Nanobody variants against Acinetobacter 5-carboxymethyl-2-hydroxymuconate isomerase

The target was 5-carboxymethyl-2-hydroxymuconate isomerase from Acinetobacter: MPNLTLEYTGNLDIDTQELLLELHQVLFDSKLFEYKHDIKSRAIQFDEFLIGDGHEKNAFIHLKVCVLTGRTTAQLQKLNEALLQTIKDNQAFIHADMLKEIHLSVEVIEMNREIYRKFAFSKS

The starting binder was this nanobody, numbered sequentially along its chain: QLQLVESGGGLVQAGGSMRLSCAASRNDNIIKVGWHRQAPGKQRELVAKILGDLIIYADSVKGRFTISRDNTKNTVYLQMNSLKVEDTAVYYCAAYDFASVDYYWGQGTQVTVSS

Here is the predicted structure of the unmutated complex.
Amino acid sequence: MPNLTLEYTGNLDIDTQELLLELHQVLFDSKLFEYKHDIKSRAIQFDEFLIGDGHEKNAFIHLKVCVLTGRTTAQLQKLNEALLQTIKDNQAFIHADMLKEIHLSVEVIEMNREIYRKFAFSKS
Amino acid sequence: QLQLVESGGGLVQAGGSMRLSCAASRNDNIIKVGWHRQAPGKQRELVAKILGDLIIYADSVKGRFTISRDNTKNTVYLQMNSLKVEDTAVYYCAAYDFASVDYYWGQGTQVTVSS
């Protein structure tokens, strides 16, 4: 833990691997997570979507960040601002004049530390 | 809170080299540092950035430019080799401070590449 889900509309041209690497580095540099290898991500492209007035050039990127309980609201706010800024800085929008409205959002989902379980197999 | 001072810009012939420097007043909580540029009539674009141990370059400068950081001097460098006329722009140093949740920008330094 943490676990990231990057959701985005298919009318965006995103280098998802590069963006995920940047988001992982921000999580690690926040000092809220001890081990970089605990961070896991997936990206999901949506080919069917509806945003606002339904214009086909409307788009979104939405990041879900699942973390265990134990951090303060202020710590999570700083983290989400840094993650949002990382998405804003991504050059995938360099041709944004071909899009009408681009919506960016980040949310944190706290999971109960007392219930969460994980295990990892090592190949060796 | 964070001050960035750029140096090293100027006039250079195509094919030449130039090194830009950006001195930061501190480096604690600075999680991103990098260089952007803006040519006349164009939008500002990323040139190179450092995010922890991750280094990212714009495609247009890969293999020609090298970004580096000296944390003992709180300084970020951009070594620009094989310069092209298309590299002519104002170059800006930028840094993201995690503690203040804010981006800080230098004033910019002009790089002019003559043919």

All structures and changes in binding described here were predicted by computation, and none was measured.

The first step, I31V/Y103T, gave what was predicted to be a far worse binder. In the parent sequence, I31 in CDR1 lay against target D29, while Y103 in CDR3 rested on target Q85 and D89 and hydrogen bonded to the latter. With both side chains shortened, the binder could not be placed reliably. Either replacement could have been responsible, and neither was kept.

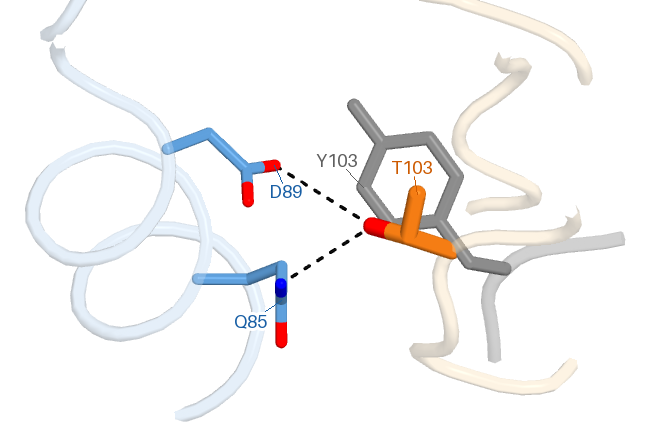
Y103T beside target Q85 and D89, with the old side chain in gray, the new one in orange and target residues in blue. Each close-up shows one of several predicted models, with close polar atoms joined by dashes; the text follows the consensus of the predictions, so the two can differ.

Once I56S/D102R was introduced, the modelled interaction strengthened. I56 in CDR2 had pressed against target E18 and E22, which serine only grazed, and position 102 in CDR3 had no lasting contact before or after. Removing a hydrophobic group from beside the glutamates may have helped, as may the added positive charge near an acidic surface, but the effects were not separated. The pair entered the parent sequence.

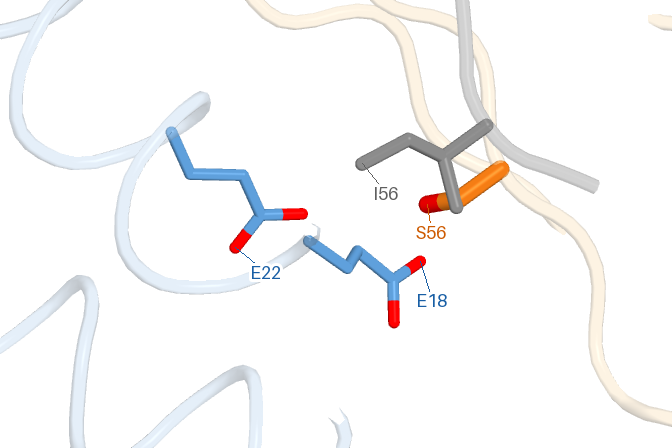
I56S with target E18 and E22.

Adding G52S was expected to make binding much weaker. G52 in CDR2 had only skimmed target Q25 and D29, whereas serine packed against Q25 and hydrogen bonded to it. These added contacts did not explain the loss. The loop may need a backbone shape that glycine adopts more easily than other residues, and glycine stayed.

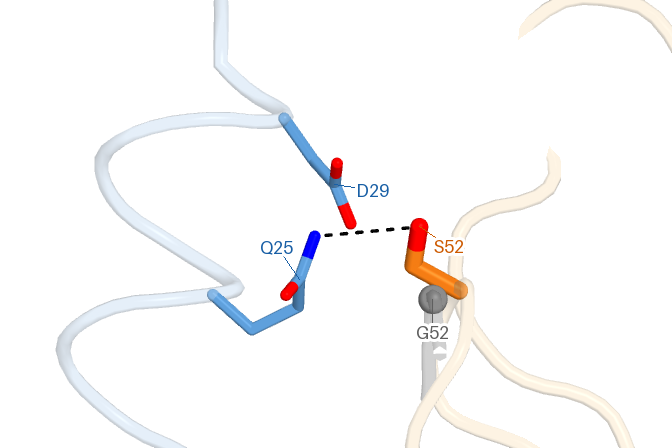
G52S with target Q25 and D29.

The Y96A replacement seemed to hurt predicted binding badly. Y96 in CDR3 had lain across A82 and Q85 on a target helix, and the alanine variant had no dependable bound arrangement. A methyl group probably could not cover the surface that the ring had buried, so the parent sequence stood.

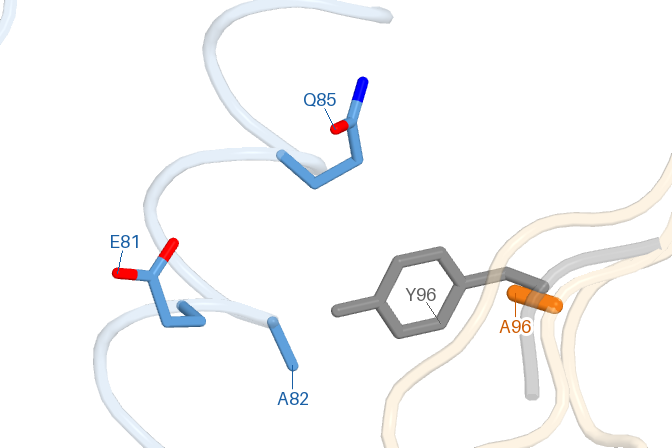
Y96A, with the variant laid onto the parent's pose, beside target E81, A82 and Q85.

The next step, G52L/A58I, was computed to give a far worse binder and was dropped. The nanobody sat differently on the target, with L52 losing glycine's light touch on target Q25 and D29. Position 58 in CDR2 made no steady contact as either residue. The earlier serine result cast suspicion on position 52, although this pair could not assign the blame.

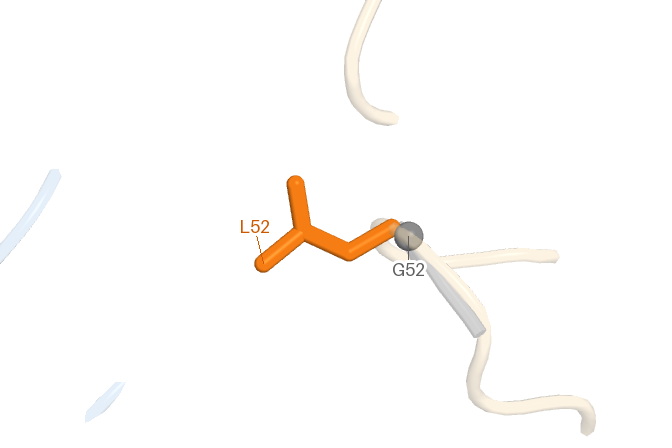
G52L, with the old binder laid onto the new pose and no target residue close enough to draw.

With G52L/Y103H in place, the predicted interaction weakened. The binder again shifted, leaving L52 just within reach of target L21. H103 still rested on target D89 but lacked tyrosine's hydrogen bond to it and the packing against target Q85. Both the altered CDR2 loop and the smaller ring may have contributed, and neither was carried forward.

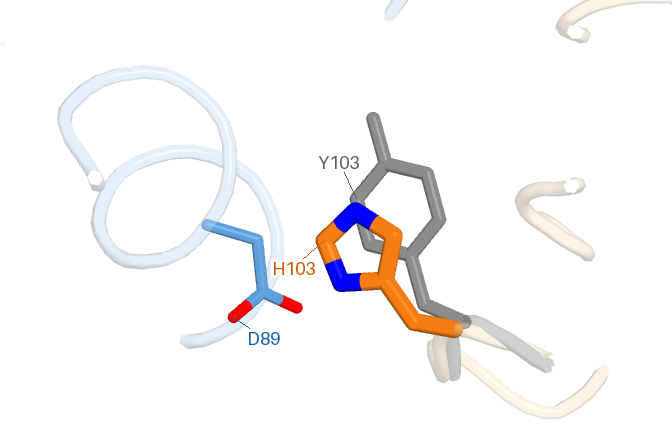
Y103H beside target D89, with the old binder laid onto the new pose.

Putting Y96N into the parent sequence was predicted to weaken binding greatly. Tyrosine's packing against target A82 and Q85 gave way to a complex too uncertain to interpret. A short polar side chain served no better than alanine, which suggested that this site needed a broad packing surface. Y96 was retained.

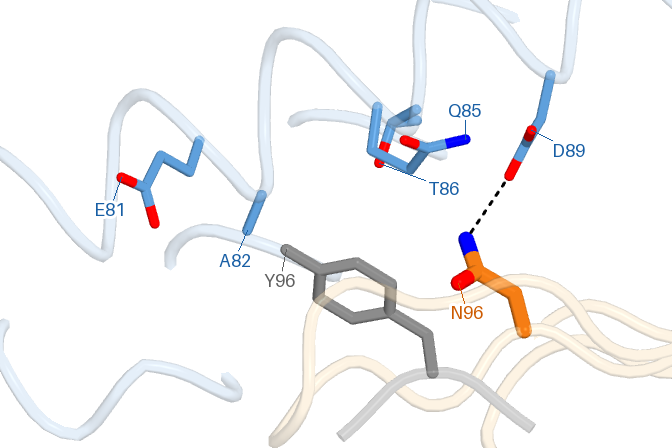
Y96N among target E81, A82, Q85, T86 and D89.

The Y96W replacement seemed to do little to computed binding. Tryptophan preserved the packing against target A82 and Q85 and extended it to E81. Set beside alanine and asparagine, this suggested that a large aromatic face mattered more than tyrosine's hydroxyl. The extra reach brought no clear benefit, so tyrosine remained.

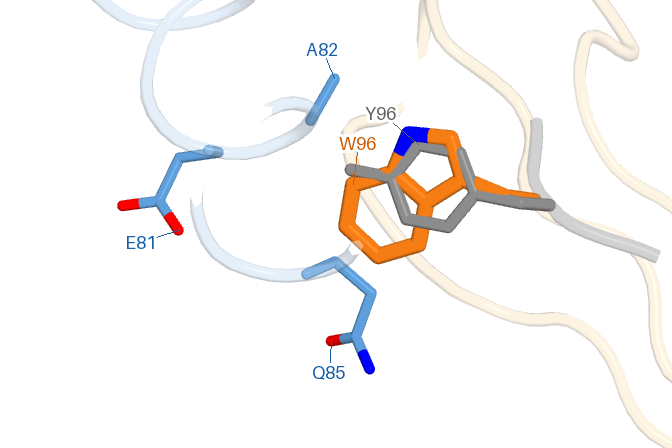
Y96W with target E81, A82 and Q85.

S100D yielded a better binder in the prediction and joined the parent sequence. Neither serine nor aspartate at this CDR3 position held a steady contact with the target, so direct contacts did not account for the gain. An effect on loop shape or longer-range electrostatics was possible.

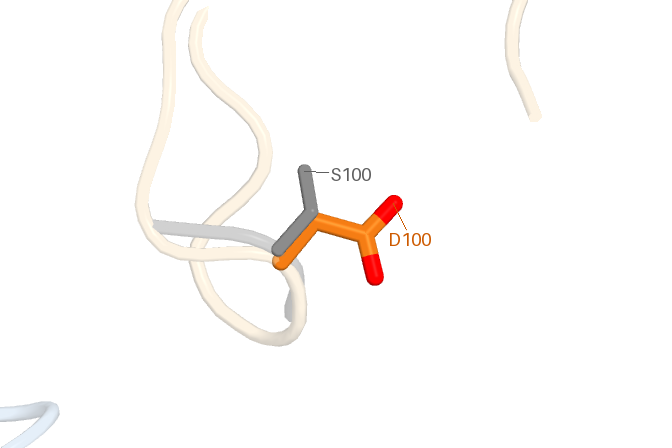
S100D, with no target residue near enough to be drawn.

After N29G/V101T was introduced, the modelled interaction persisted at about the same strength. Binder position 29 in CDR1 had no stable contact either way. In CDR3, threonine packed against target K78 and E81 as the similarly shaped valine had, although the backbone hydrogen bond from binder A99 to target K78 disappeared. The pair was not adopted.

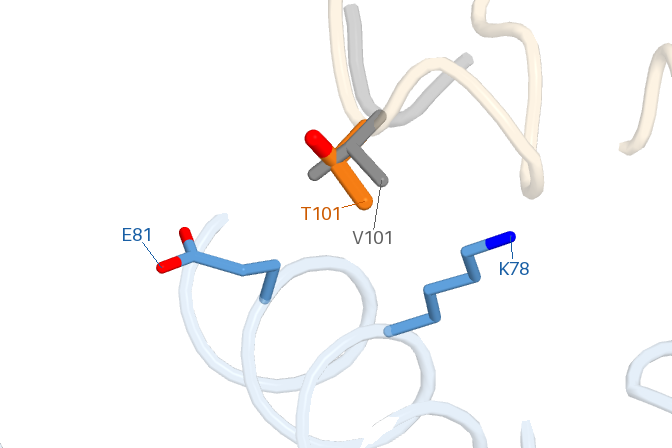
V101T with target K78 and E81.

Adding K49L was expected to make binding tighter. K49 in CDR2 had formed a salt bridge with target E22, while leucine packed against target D89 and F93. Binder L46, in the framework, also gained contact with target D89, and binder S56 with target F93. Nonpolar packing around the phenylalanine plausibly outweighed the ion pair, since charged groups pay a price for leaving water. The replacement was carried forward.

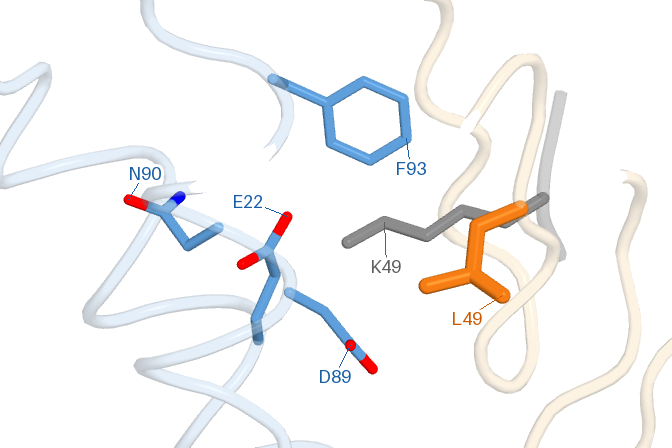
K49L with target E22, D89, N90 and F93.

The A58I replacement, now tried alone, appeared to leave predicted binding about where it was. Alanine only brushed target F93, and isoleucine did no more, so the added bulk apparently found little to pack against. The parent sequence kept A58.

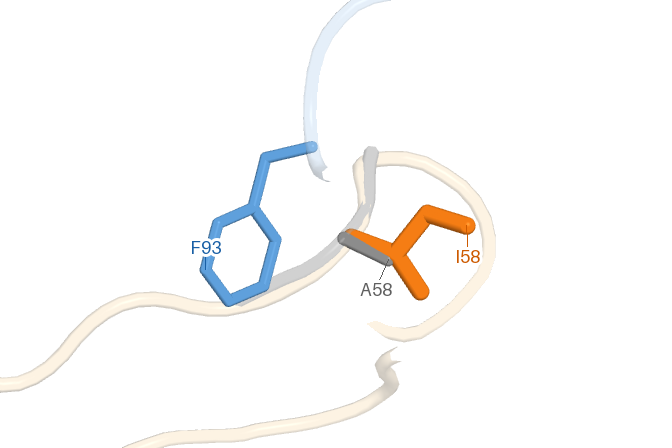
A58I near target F93.

K32T produced a far worse binder by prediction. K32 in CDR1 had packed against target T86, hydrogen bonded to it and formed a salt bridge with target D89. The threonine variant could not be positioned with confidence and was set aside. Threonine has neither lysine's reach nor its charge, and both probably mattered here.

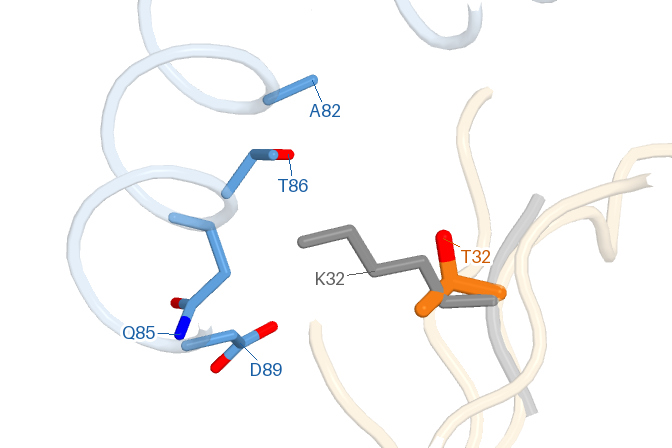
K32T, with the variant laid onto the parent's pose, beside target A82, Q85, T86 and D89.

Once K32H/S56M was introduced, the computed interaction weakened sharply. H32 hydrogen bonded to target D89 but gave up the salt bridge and the contacts with target T86. M56 stayed against target F93 and traded serine's hydrogen bond to target E22 for packing, while binder L49 lost contact with target D89. Losing lysine was a likely cause, given K32T, though methionine may have shared in it. Both were discarded.

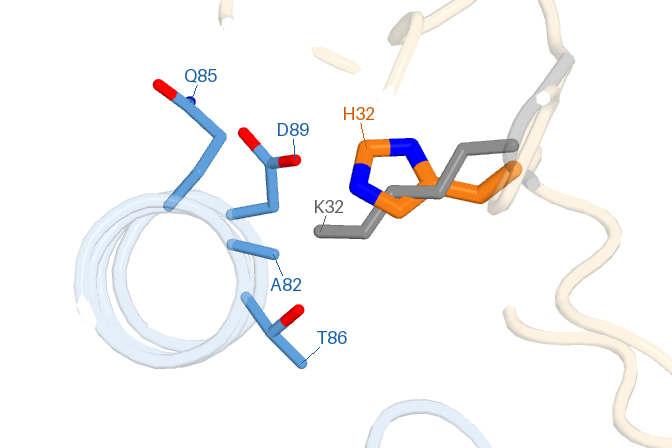
K32H with target A82, Q85, T86 and D89.

Adding Y103N was predicted to leave binding much weaker. Asparagine scarcely reached target Q85 and lost tyrosine's packing and hydrogen bond at target D89. Packing also lapsed between binder K32 and target T86, binder L46 and target A92, and binder L49 and target D89. The tyrosine, which was kept, thus appeared to support the neighboring interface as well as its own site.

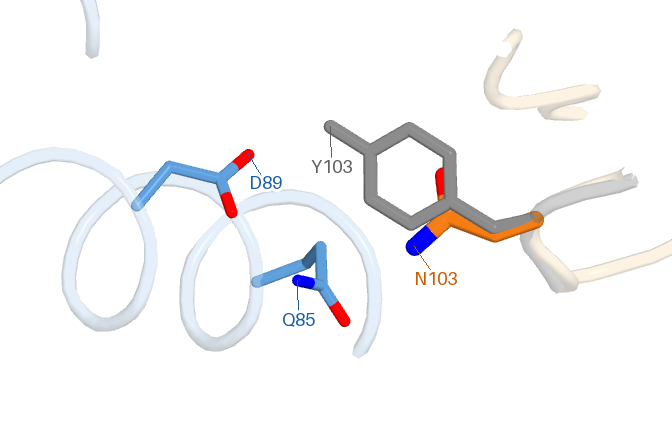
Y103N with target Q85 and D89.

The K32F/L51H step seemed to do severe harm to modelled binding, and no trustworthy placement emerged. Phenylalanine removed the charge that had paired with target D89. Histidine put a polar ring where L51 in CDR2 had fitted against target E22, Q25 and V26. Neither was kept, and the cost of L51H by itself remained unknown.

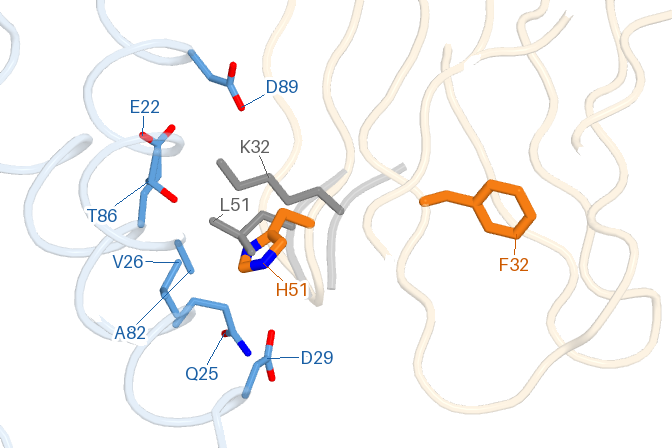
K32F/L51H, with the variant laid onto the parent's pose, among target E22, Q25, V26, D29, A82, T86 and D89.

L49G was predicted to give a worse binder. Leucine had lain against target D89 and F93, whereas glycine made no lasting contact. Binder K32 also stopped packing against target T86, as did binder L46 against target A92. This suggested that leucine's advantage over lysine owed something to its own packing, beyond the removal of a charge. L49 stayed.

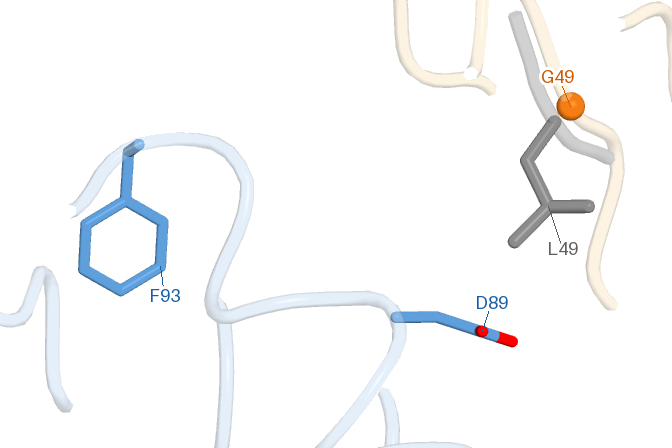
L49G with target D89 and F93.

When G52Y was introduced, the predicted interaction weakened greatly. The binder took up a different position, in which tyrosine lay against target L21 and hydrogen bonded to target Q25. As with serine, new contacts accompanied a poorer outcome, consistent with a need for glycine's small size or backbone freedom. The parent sequence was unchanged.

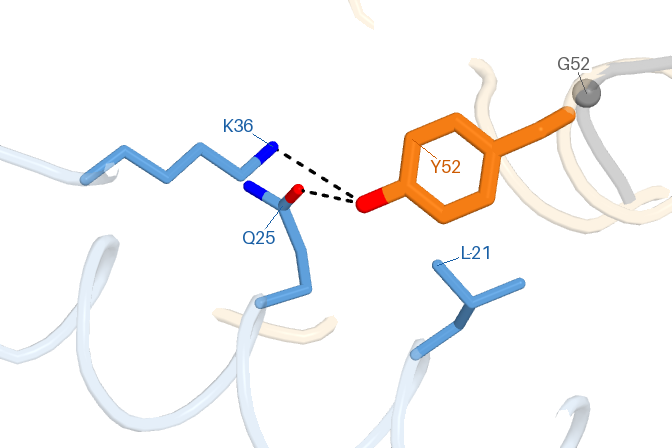
G52Y, with the old binder laid onto the new pose, beside target L21, Q25 and K36.

Adding G52D/Y96N was expected to make binding far weaker, and the variant had no convincing bound position. It lacked both the glycine near target Q25 and D29 and the ring over target A82 and Q85. Y96N had been very damaging alone in an earlier parent sequence, so any further penalty from aspartate, such as repulsion by target D29, could not be distinguished. The pair was rejected.

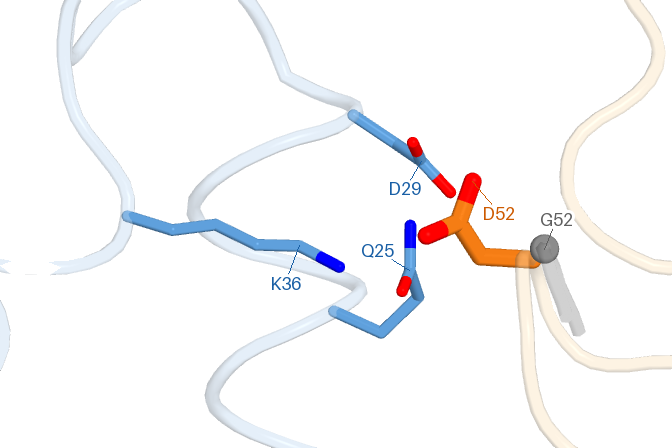
G52D, with the variant laid onto the parent's pose, beside target Q25, D29 and K36.

The best design carried K49L/I56S/S100D/D102R, had a confidently modelled interface and was predicted to bind far better than the start. Its sequence was: QLQLVESGGGLVQAGGSMRLSCAASRNDNIIKVGWHRQAPGKQRELVALILGDLISYADSVKGRFTISRDNTKNTVYLQMNSLKVEDTAVYYCAAYDFADVRYYWGQGTQVTVSS

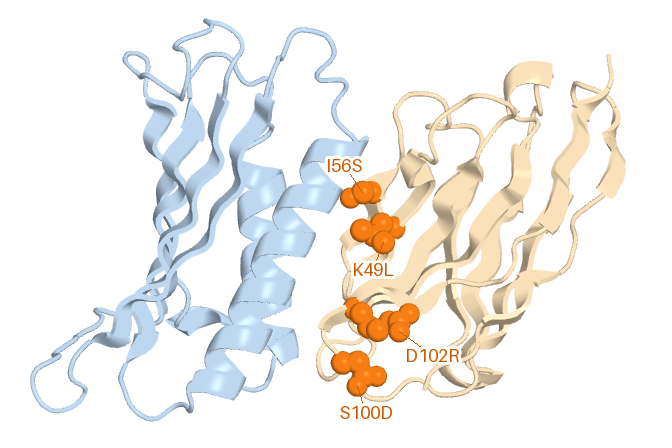
The whole final complex, with the target in pale blue, the binder in pale orange and the side chains that differ from the start as orange spheres.

Taken together, the predictions favored a binder that gripped the helical target surface from A82 to F93. That called for a long, positive lysine at binder position 32 to meet target T86 and D89, a tyrosine at 103 over target Q85 and D89, and a large aromatic at 96, tyrosine or tryptophan, over target A82 and Q85. At binder position 49, leucine against target D89 and F93 was preferred to either lysine or glycine. Position 52 did best as glycine, even when a replacement added a hydrogen bond.

The favored design also placed binder F98 against target S30, K78, L79 and A82, binder L46 against target D89, A92 and F93, and binder I31, L51 and L54 along the target stretch from L21 to D29, though none of these was varied alone. Binder V101 lay against target K78 and E81, where threonine was tolerated as part of a pair. The binder's S56 and R102 were favored together, and its D100 without any steady contact. The predictions argued against removing the charge at binder position 32, shrinking the rings at 96 or 103, stripping the side chain from 49, or adding one at 52.